# Binding Bacillales S-adenosylmethionine decarboxylase with a minibinder

The target is S-adenosylmethionine decarboxylase proenzyme from Bacillales.

Target sequence: MDLKNLALGRHVLIEYYGCTTEIIENNGLIEQYMREAADHAGARVVESVFHHFNPYGVSGAVIIAESHLTIHTWPEYDFASVDVYTCGDEVDPSKAADYLSVKLQAKKTELMEIPRGIAGKIKQFANQRDNKKPEKIEMEKSEG

Starting binder sequence: GPEEDTRRAHRALQRAIEEGLADADDPNTQDFTRVYEEVVRTGEFTDAAVWRLLQMLTHTLEVFHLRRALRRAQ

Predicted structure:
Amino acid sequence: MDLKNLALGRHVLIEYYGCTTEIIENNGLIEQYMREAADHAGARVVESVFHHFNPYGVSGAVIIAESHLTIHTWPEYDFASVDVYTCGDEVDPSKAADYLSVKLQAKKTELMEIPRGIAGKIKQFANQRDNKKPEKIEMEKSEG
Amino acid sequence: GPEEDTRRAHRALQRAIEEGLADADDPNTQDFTRVYEEVVRTGEFTDAAVWRLLQMLTHTLEVFHLRRALRRAQ
Repeated sequence: MDLKNLALGRHVLIEYYGCTTEIIENNGLIEQYMREAADHAGARVVESVFHHFNPYGVSGAVIIAESHLTIHTWPEYDFASVDVYTCGDEVDPSKAADYLSVKLQAKKTELMEIPRGIAGKIKQFANQRDNKKPEKIEMEKSEG
Repeated sequence: GPEEDTRRAHRALQRAIEEGLADADDPNTQDFTRVYEEVVRTGEFTDAAVWRLLQMLTHTLEVFHLRRALRRAQ
């Protein structure tokens, strides 16, 4: 079965090693690239907030209709860590990851995806807690 | 700086609420607002305050979207 039909959301973690120091210490540039990465993933950007920490590093978030992206950079180690957190299947986080690999000039990129909210497990343990009305959770079309 | 970024974080949550991507009545939204108002009241616009508000913002969005996805799975 297609895993994304079994999970409510996706959490993609990306590690960028050997990034160009001058890029990942630059708050404005990182904000720009993160918003562009969201666009490349097919997400609708709503807002962004970025902050440069003394003495080093940028942290920030891009709010998208599908949830958010975050980044933390360590210019002193030429390293950046990015999270892409989505619910639904309309965005492709791998496109954001690839875009940022190029823009941050990473020498090595590592990606891991964690499915969030496995529907079968949620139903299994909710039914154990609520014996009175064991109604099934339908994945395909129940909206409030 | 920290003051501008603090105010941008608050604006971002308000935009999310306006777009139906967060819930004004959610306890996480209320906690964010309480912390934000304290920062504004005291004038203590620090790196730590921005970091805290960013973490609260993303947590609020995560919870909202997972709850919505769960309701749609019924």

All structures and binding outcomes here are computed predictions, not measurements.

## The two contact helices

What happens with leucine in place of the binder's Pro2, lysine in place of Arg8 and tyrosine in place of His65?

Prediction: The variant scores below the starting design, which remains the template, meaning the best design so far. In helix 1, Lys8 still touches target Val49 but loses arginine's salt bridge to Glu31 and hydrogen bond to the Ser48 backbone. Leu2 keeps the contact with target His51, while Tyr65 in helix 3 loses target Ser67. The missing polar bonds are a plausible cause, though no change is isolated.

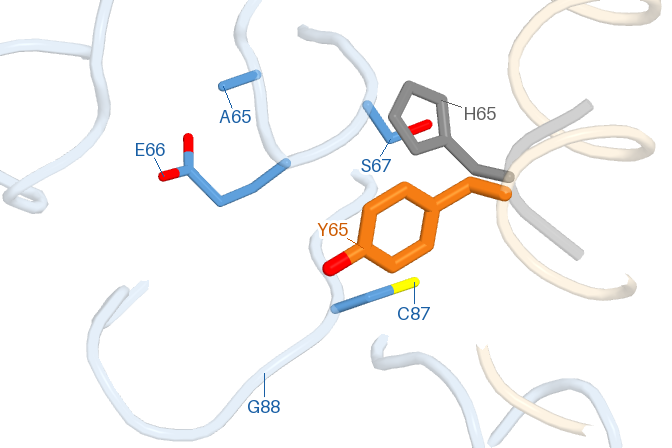
Tyrosine in place of His65 near target Glu66, Ser67 and Cys87, with the old side chain gray, the new one orange and target residues blue. Only one of the repeated predictions is pictured each time, with dashes for its possible hydrogen bonds; the text counts only contacts that most of the models share.

How does the binder fare with aspartate in place of Ala12, lysine in place of Leu54 and leucine in place of Glu62?

Prediction: It scores far below the template and cannot be placed reliably on the target. The old contacts make each change suspect: Asp12 would face the like charge of target Glu47, Lys54 would bring a charge to nonpolar target Val49, and Leu62 cannot keep the salt bridge to target Arg116.

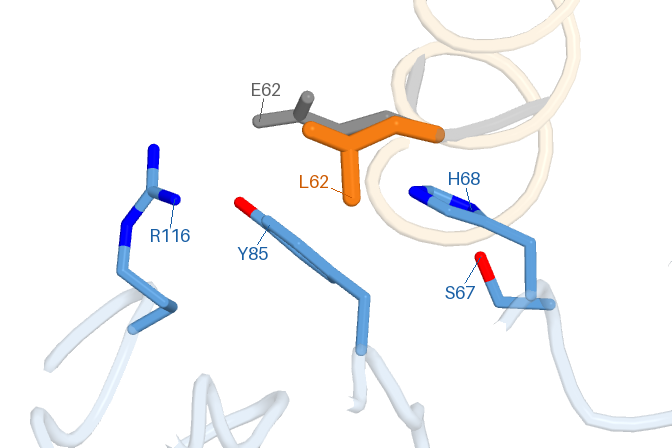
Leucine in place of Glu62, overlaid on the template's pose near target Tyr85 and Arg116.

What follows from threonine in place of binder Arg15 and alanine in place of Arg72?

Prediction: The pair is predicted to be tolerated, with no gain, and is not kept. Thr15 gives up a salt bridge to target Glu47 and a hydrogen bond to the Val46 backbone, while binder Leu21 gains contact with that valine. Those bonds seem dispensable or compensated. Position 72 has no lasting target contact either way.

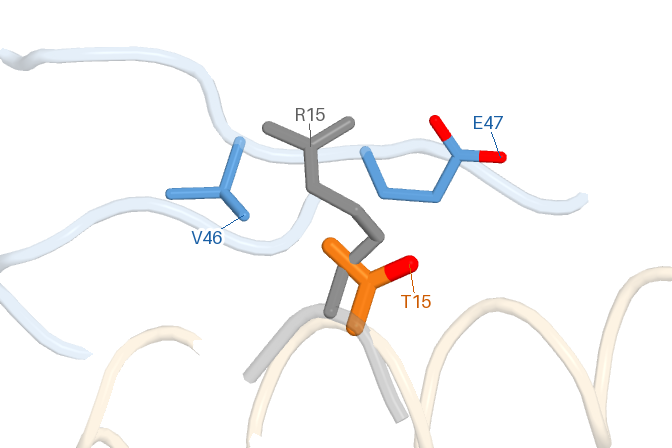
Threonine in place of Arg15, near target Val46 and Glu47.

## Around target Val49 and His51

What does alanine in place of binder Pro2 do?

Prediction: The variant scores about level with the template, which stays. Proline rests against target His51 and alanine only grazes it, so this contact appears to matter little.

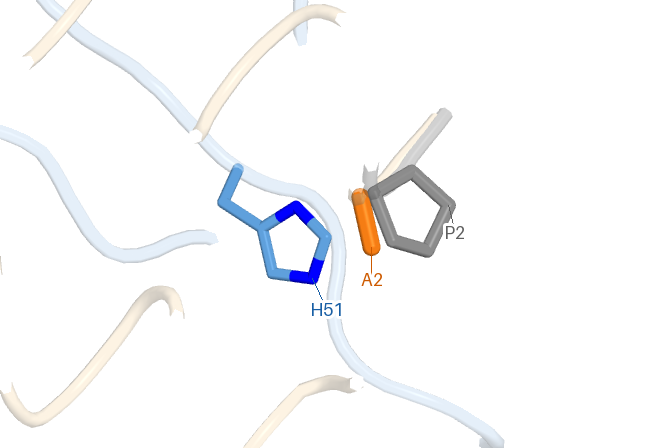
Alanine in place of Pro2, beside target His51.

What about phenylalanine in place of binder Asp5 and methionine in place of Asp47?

Prediction: These changes are predicted to be severely damaging, and no dependable binding pose emerges. In the template, both aspartates hydrogen-bond to target His51, and Asp47 also bonds to the target's Asn54 backbone. The nonpolar replacements probably remove an anchor shared by the two helices.

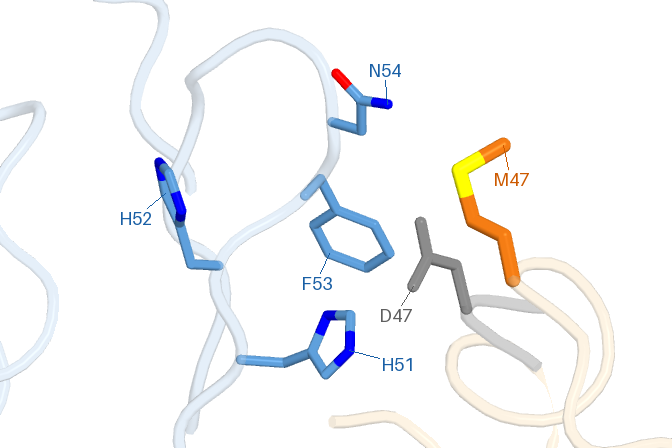
Methionine in place of Asp47, near target His51, Phe53 and Asn54.

How does the binder respond to alanine in place of Pro2 and leucine in place of both Ala9 and Gln14?

Prediction: It scores above the template and replaces it. Leu9 offers target Val49 a larger nonpolar surface, Ala2 only brushes target His51, and Leu14 makes no stable target contact. Elsewhere, binder Leu54 shifts from target Val49 to Gly60, binder Leu21 and Leu66 gain target Val46 and Leu8 respectively, and binder Trp51 leaves target Ser59. Leu9 may drive the gain, but it is not tested alone.

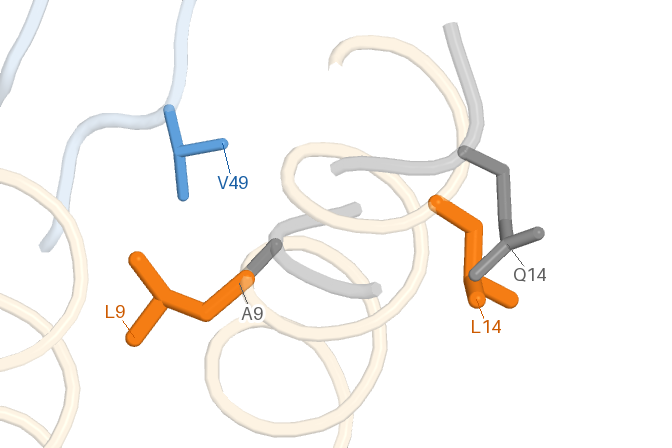
Leucine in place of Ala9 and Gln14, shown with target Val49.

## Polar contacts along the helices

What is the effect of isoleucine in place of binder Glu62?

Prediction: This variant scores far below the template. Isoleucine lies against target His68 and Tyr85 but cannot pair with Arg116. Nonpolar contact is apparently a poor substitute for that salt bridge.

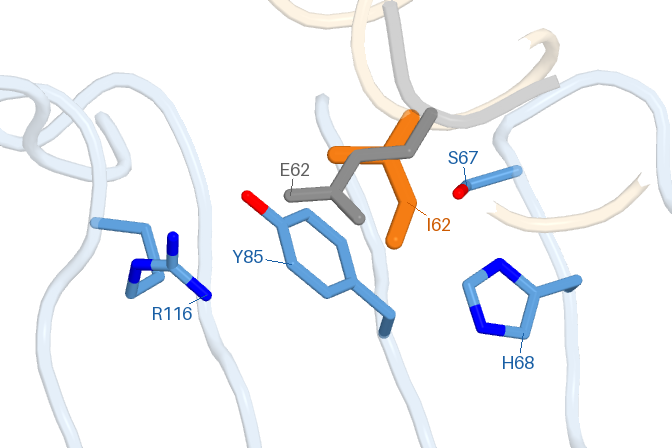
Isoleucine in place of Glu62, near target His68, Tyr85 and Arg116.

And asparagine in place of binder Asp5?

Prediction: The change is predicted to be tolerated, scoring about the same, and is not carried forward. Asn5 keeps the hydrogen bond to target His51 and adds one to the Phe50 backbone, while binder Leu66 loses target Leu8. Hydrogen bonding seems to matter more than charge here.

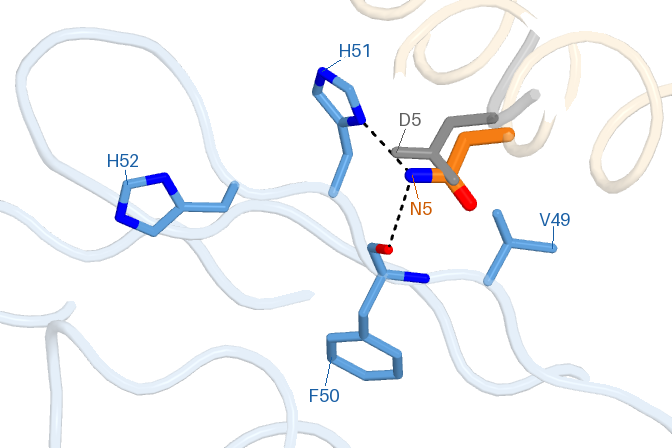
Asparagine in place of Asp5, near target Phe50 and His51.

What comes of valine in place of binder Glu19 and serine in place of Glu62?

Prediction: Together they are predicted to be highly damaging. Salt bridges to target Arg44 and Arg116 both disappear. Val19 hardly reaches target Val46, although Ser62 still meets target Tyr85. The loss at position 62 could suffice, so the cost at position 19 is uncertain.

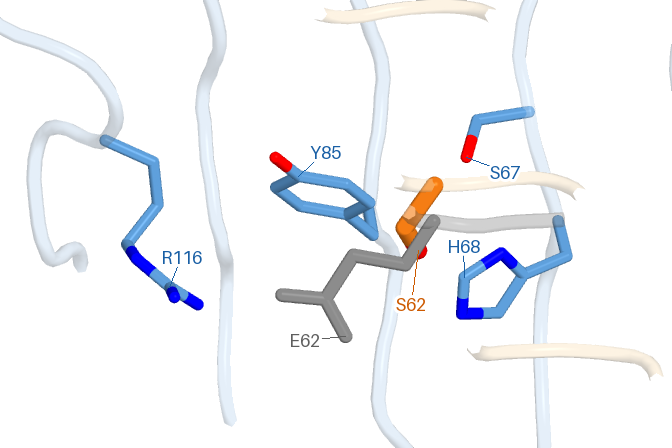
Serine in place of Glu62, near target Tyr85 and Arg116.

How does the binder fare with histidine in place of Arg15, asparagine in place of Leu21 and tyrosine in place of Arg68?

Prediction: It scores far below the template. His15 touches target Val46, as arginine does in this template, and adds a hydrogen bond to target Glu47. However, polar Asn21 in the loop largely loses leucine's packing with target Val46 and Ala65, and Tyr68 loses arginine's hydrogen bond to that alanine's backbone. Binder Leu66 also leaves target Leu8. These losses likely outweigh the new bond.

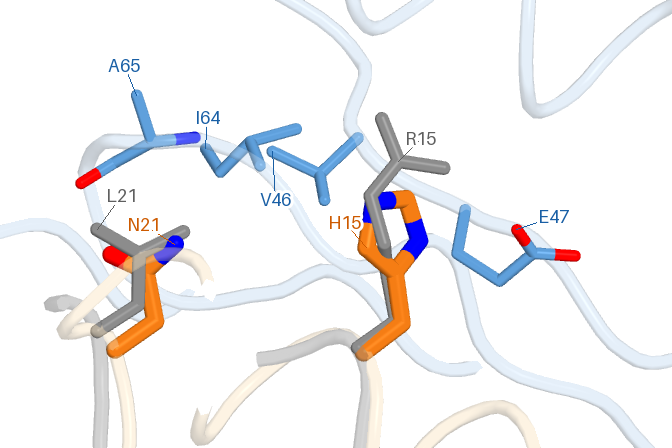
Asparagine in place of Leu21 and histidine in place of Arg15, near target Val46, Glu47, Ile64 and Ala65.

What happens with glutamine in place of binder Asp5, aspartate in place of Glu62 and isoleucine in place of Arg68?

Prediction: The combination is predicted to be severely damaging, leaving no trustworthy pose. Asp62 keeps its charge but may be too short for target Arg116, Gln5 may be too long for target His51, and isoleucine's side chain cannot hydrogen-bond to target Ala65. Their effects cannot be separated.

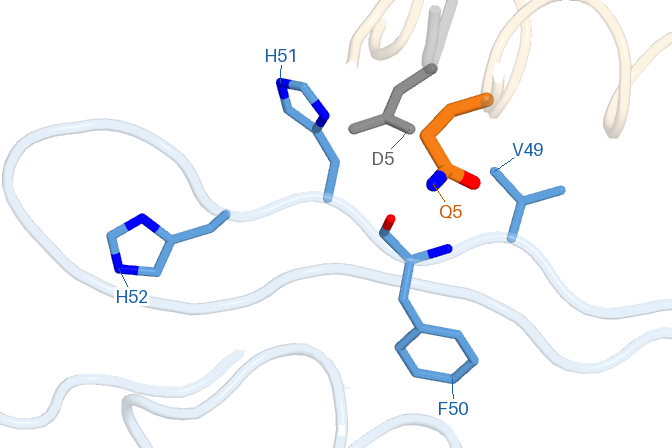
Glutamine in place of Asp5, near target Phe50 and His51.

## The face of the target's sheet

What does alanine in place of binder Trp51 do?

Prediction: This change is predicted to be advantageous and enters the template. Ala51 keeps contact with target Phe53 but no longer reaches His72. The contacts alone do not explain the gain; perhaps the bulky ring fits awkwardly, or alanine steadies helix 3.

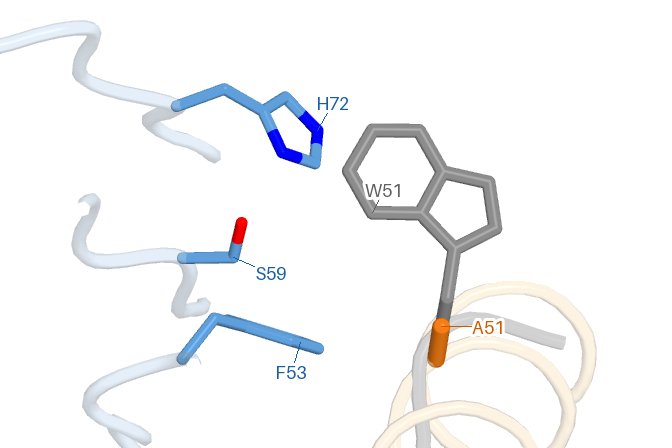
Alanine in place of Trp51, near target Phe53, Ser59 and His72.

What about valine in place of both Leu21 and Thr58 in the binder?

Prediction: The variant scores above the template, and both changes are kept. Val21 retains target Ala65 but releases Val46, and binder Ala16 gains target Ile63. Val58 meets target His68 and Thr70 as threonine does, with a methyl replacing the hydroxyl. That may suit a packed site, though either change could be responsible.

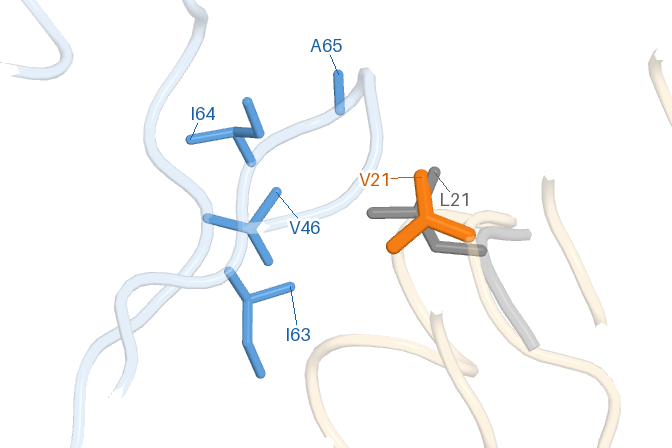
Valine in place of Leu21, near target Val46, Ile63 and Ala65.

What follows from tyrosine in place of binder Leu9 and valine in place of Ala12?

Prediction: The pair scores far below the template. Tyr9 stays on target Val49, Val12 extends from target Glu47 to Val49 and Ile63, and binder Glu62 gains target His68. Yet binder Ala16 and Leu57 both lose target Ile63, suggesting that the added bulk disturbs neighboring packing.

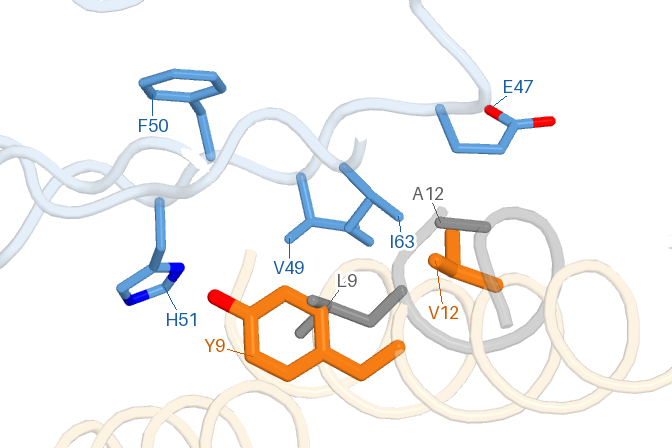
Valine in place of Ala12 and tyrosine in place of Leu9, near target Glu47, Val49 and Ile63.

## The middle of helix 1 and the ends of helix 3

How does the binder respond to glutamate in place of Ala12 and methionine in place of Leu70?

Prediction: The changes are predicted to be highly damaging, and the binder's placement becomes uncertain. Glu12 would bring bulk and negative charge against target Glu47, while Met70 might alter packing with target Leu8 and Ile122. Every variant enlarging Ala12 so far fares badly, suggesting limited room, although each carries other changes.

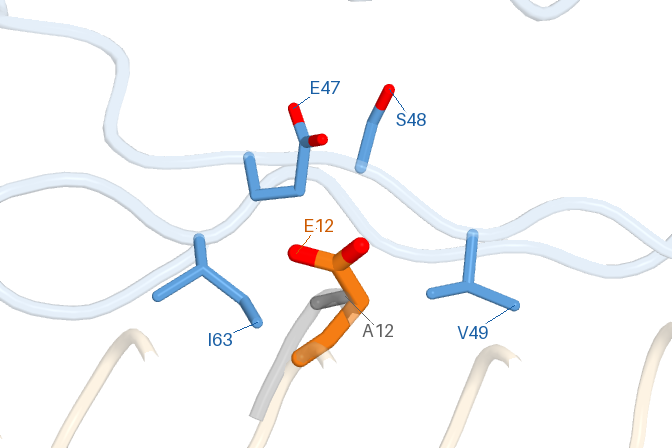
Glutamate in place of Ala12, near target Glu47, Val49 and Ile63.

What comes of aspartate in place of binder Leu9 and alanine in place of Leu66?

Prediction: This variant scores far below the template, with no reliable docking arrangement. In the template, Leu9 covers target Val49 and Leu66 now lies against target Tyr85. Placing a charge at the first site and shrinking the second probably undermines nonpolar packing.

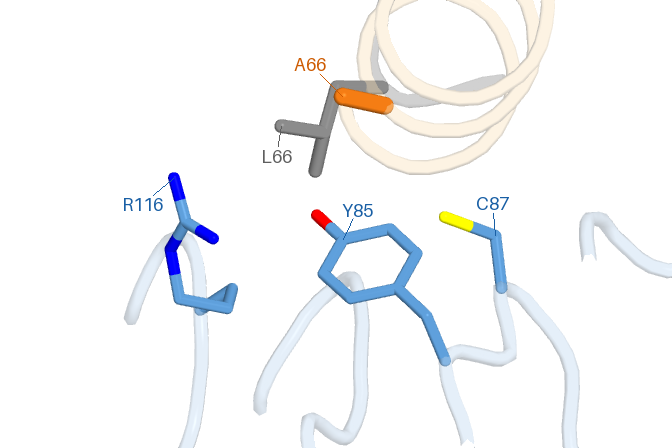
Alanine in place of Leu66, overlaid on the template's pose near target Tyr85, Cys87 and Arg116.

What is the effect of glutamine in place of binder Asp47 and phenylalanine in place of Leu70?

Prediction: The pair is predicted to be damaging. Gln47 keeps its contacts with target Phe53 and Asn54 but loses the hydrogen bond to His51. Phe70 retains target Leu8 and Ile122 and adds Lys123. The lost bond may be the cause, though the larger ring could also contribute.

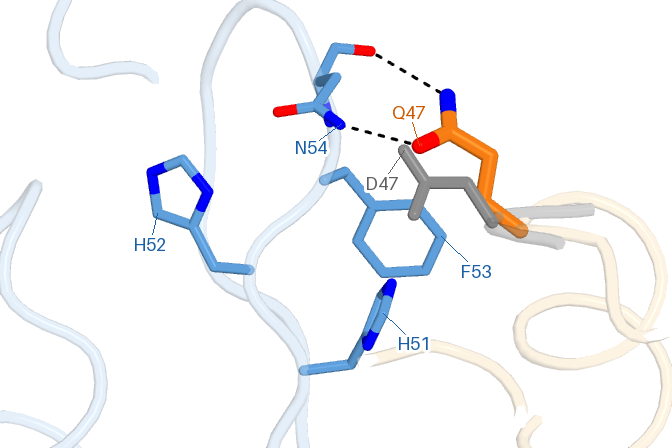
Glutamine in place of Asp47, near target His51, Phe53 and Asn54.

## The whole interface

The best design scores far above the start. It carries alanine in place of Pro2 and Trp51, leucine in place of Ala9 and Gln14, and valine in place of Leu21 and Thr58.

Final binder sequence: GAEEDTRRLHRALLRAIEEGVADADDPNTQDFTRVYEEVVRTGEFTDAAVARLLQMLVHTLEVFHLRRALRRAQ

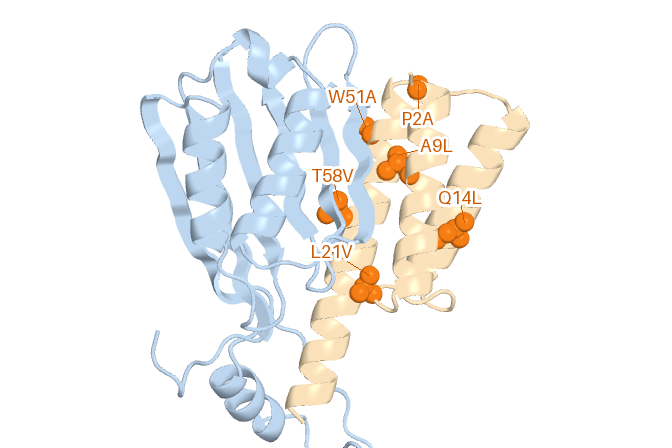
The final complex, with the target pale blue, the binder pale orange and side chains that differ from the start as orange spheres.

The predictions favor polar anchors around compact nonpolar packing. The best-supported anchor is binder Glu62, paired with target Arg116. Target His51 appears to want hydrogen-bonding partners: aspartate or asparagine at binder position 5, and aspartate at 47. Combined changes give less direct support for keeping binder Arg8, Glu19 and Arg68.

For packing, the favored binder has leucine at 9 against target Val49, alanine at 12 and 51, and valine at 21 and 58. It also retains leucine at 54, 57, 61, 66 and 70 along helix 3. Binder Pro2, Arg15 and Arg72 look replaceable.

The predictions argue against removing the Glu62 salt bridge, making both partners of target His51 nonpolar, putting charge at binder positions 9, 12 or 54, or adding bulk near target Val49 and Ile63 beyond binder Leu9 and Ala12.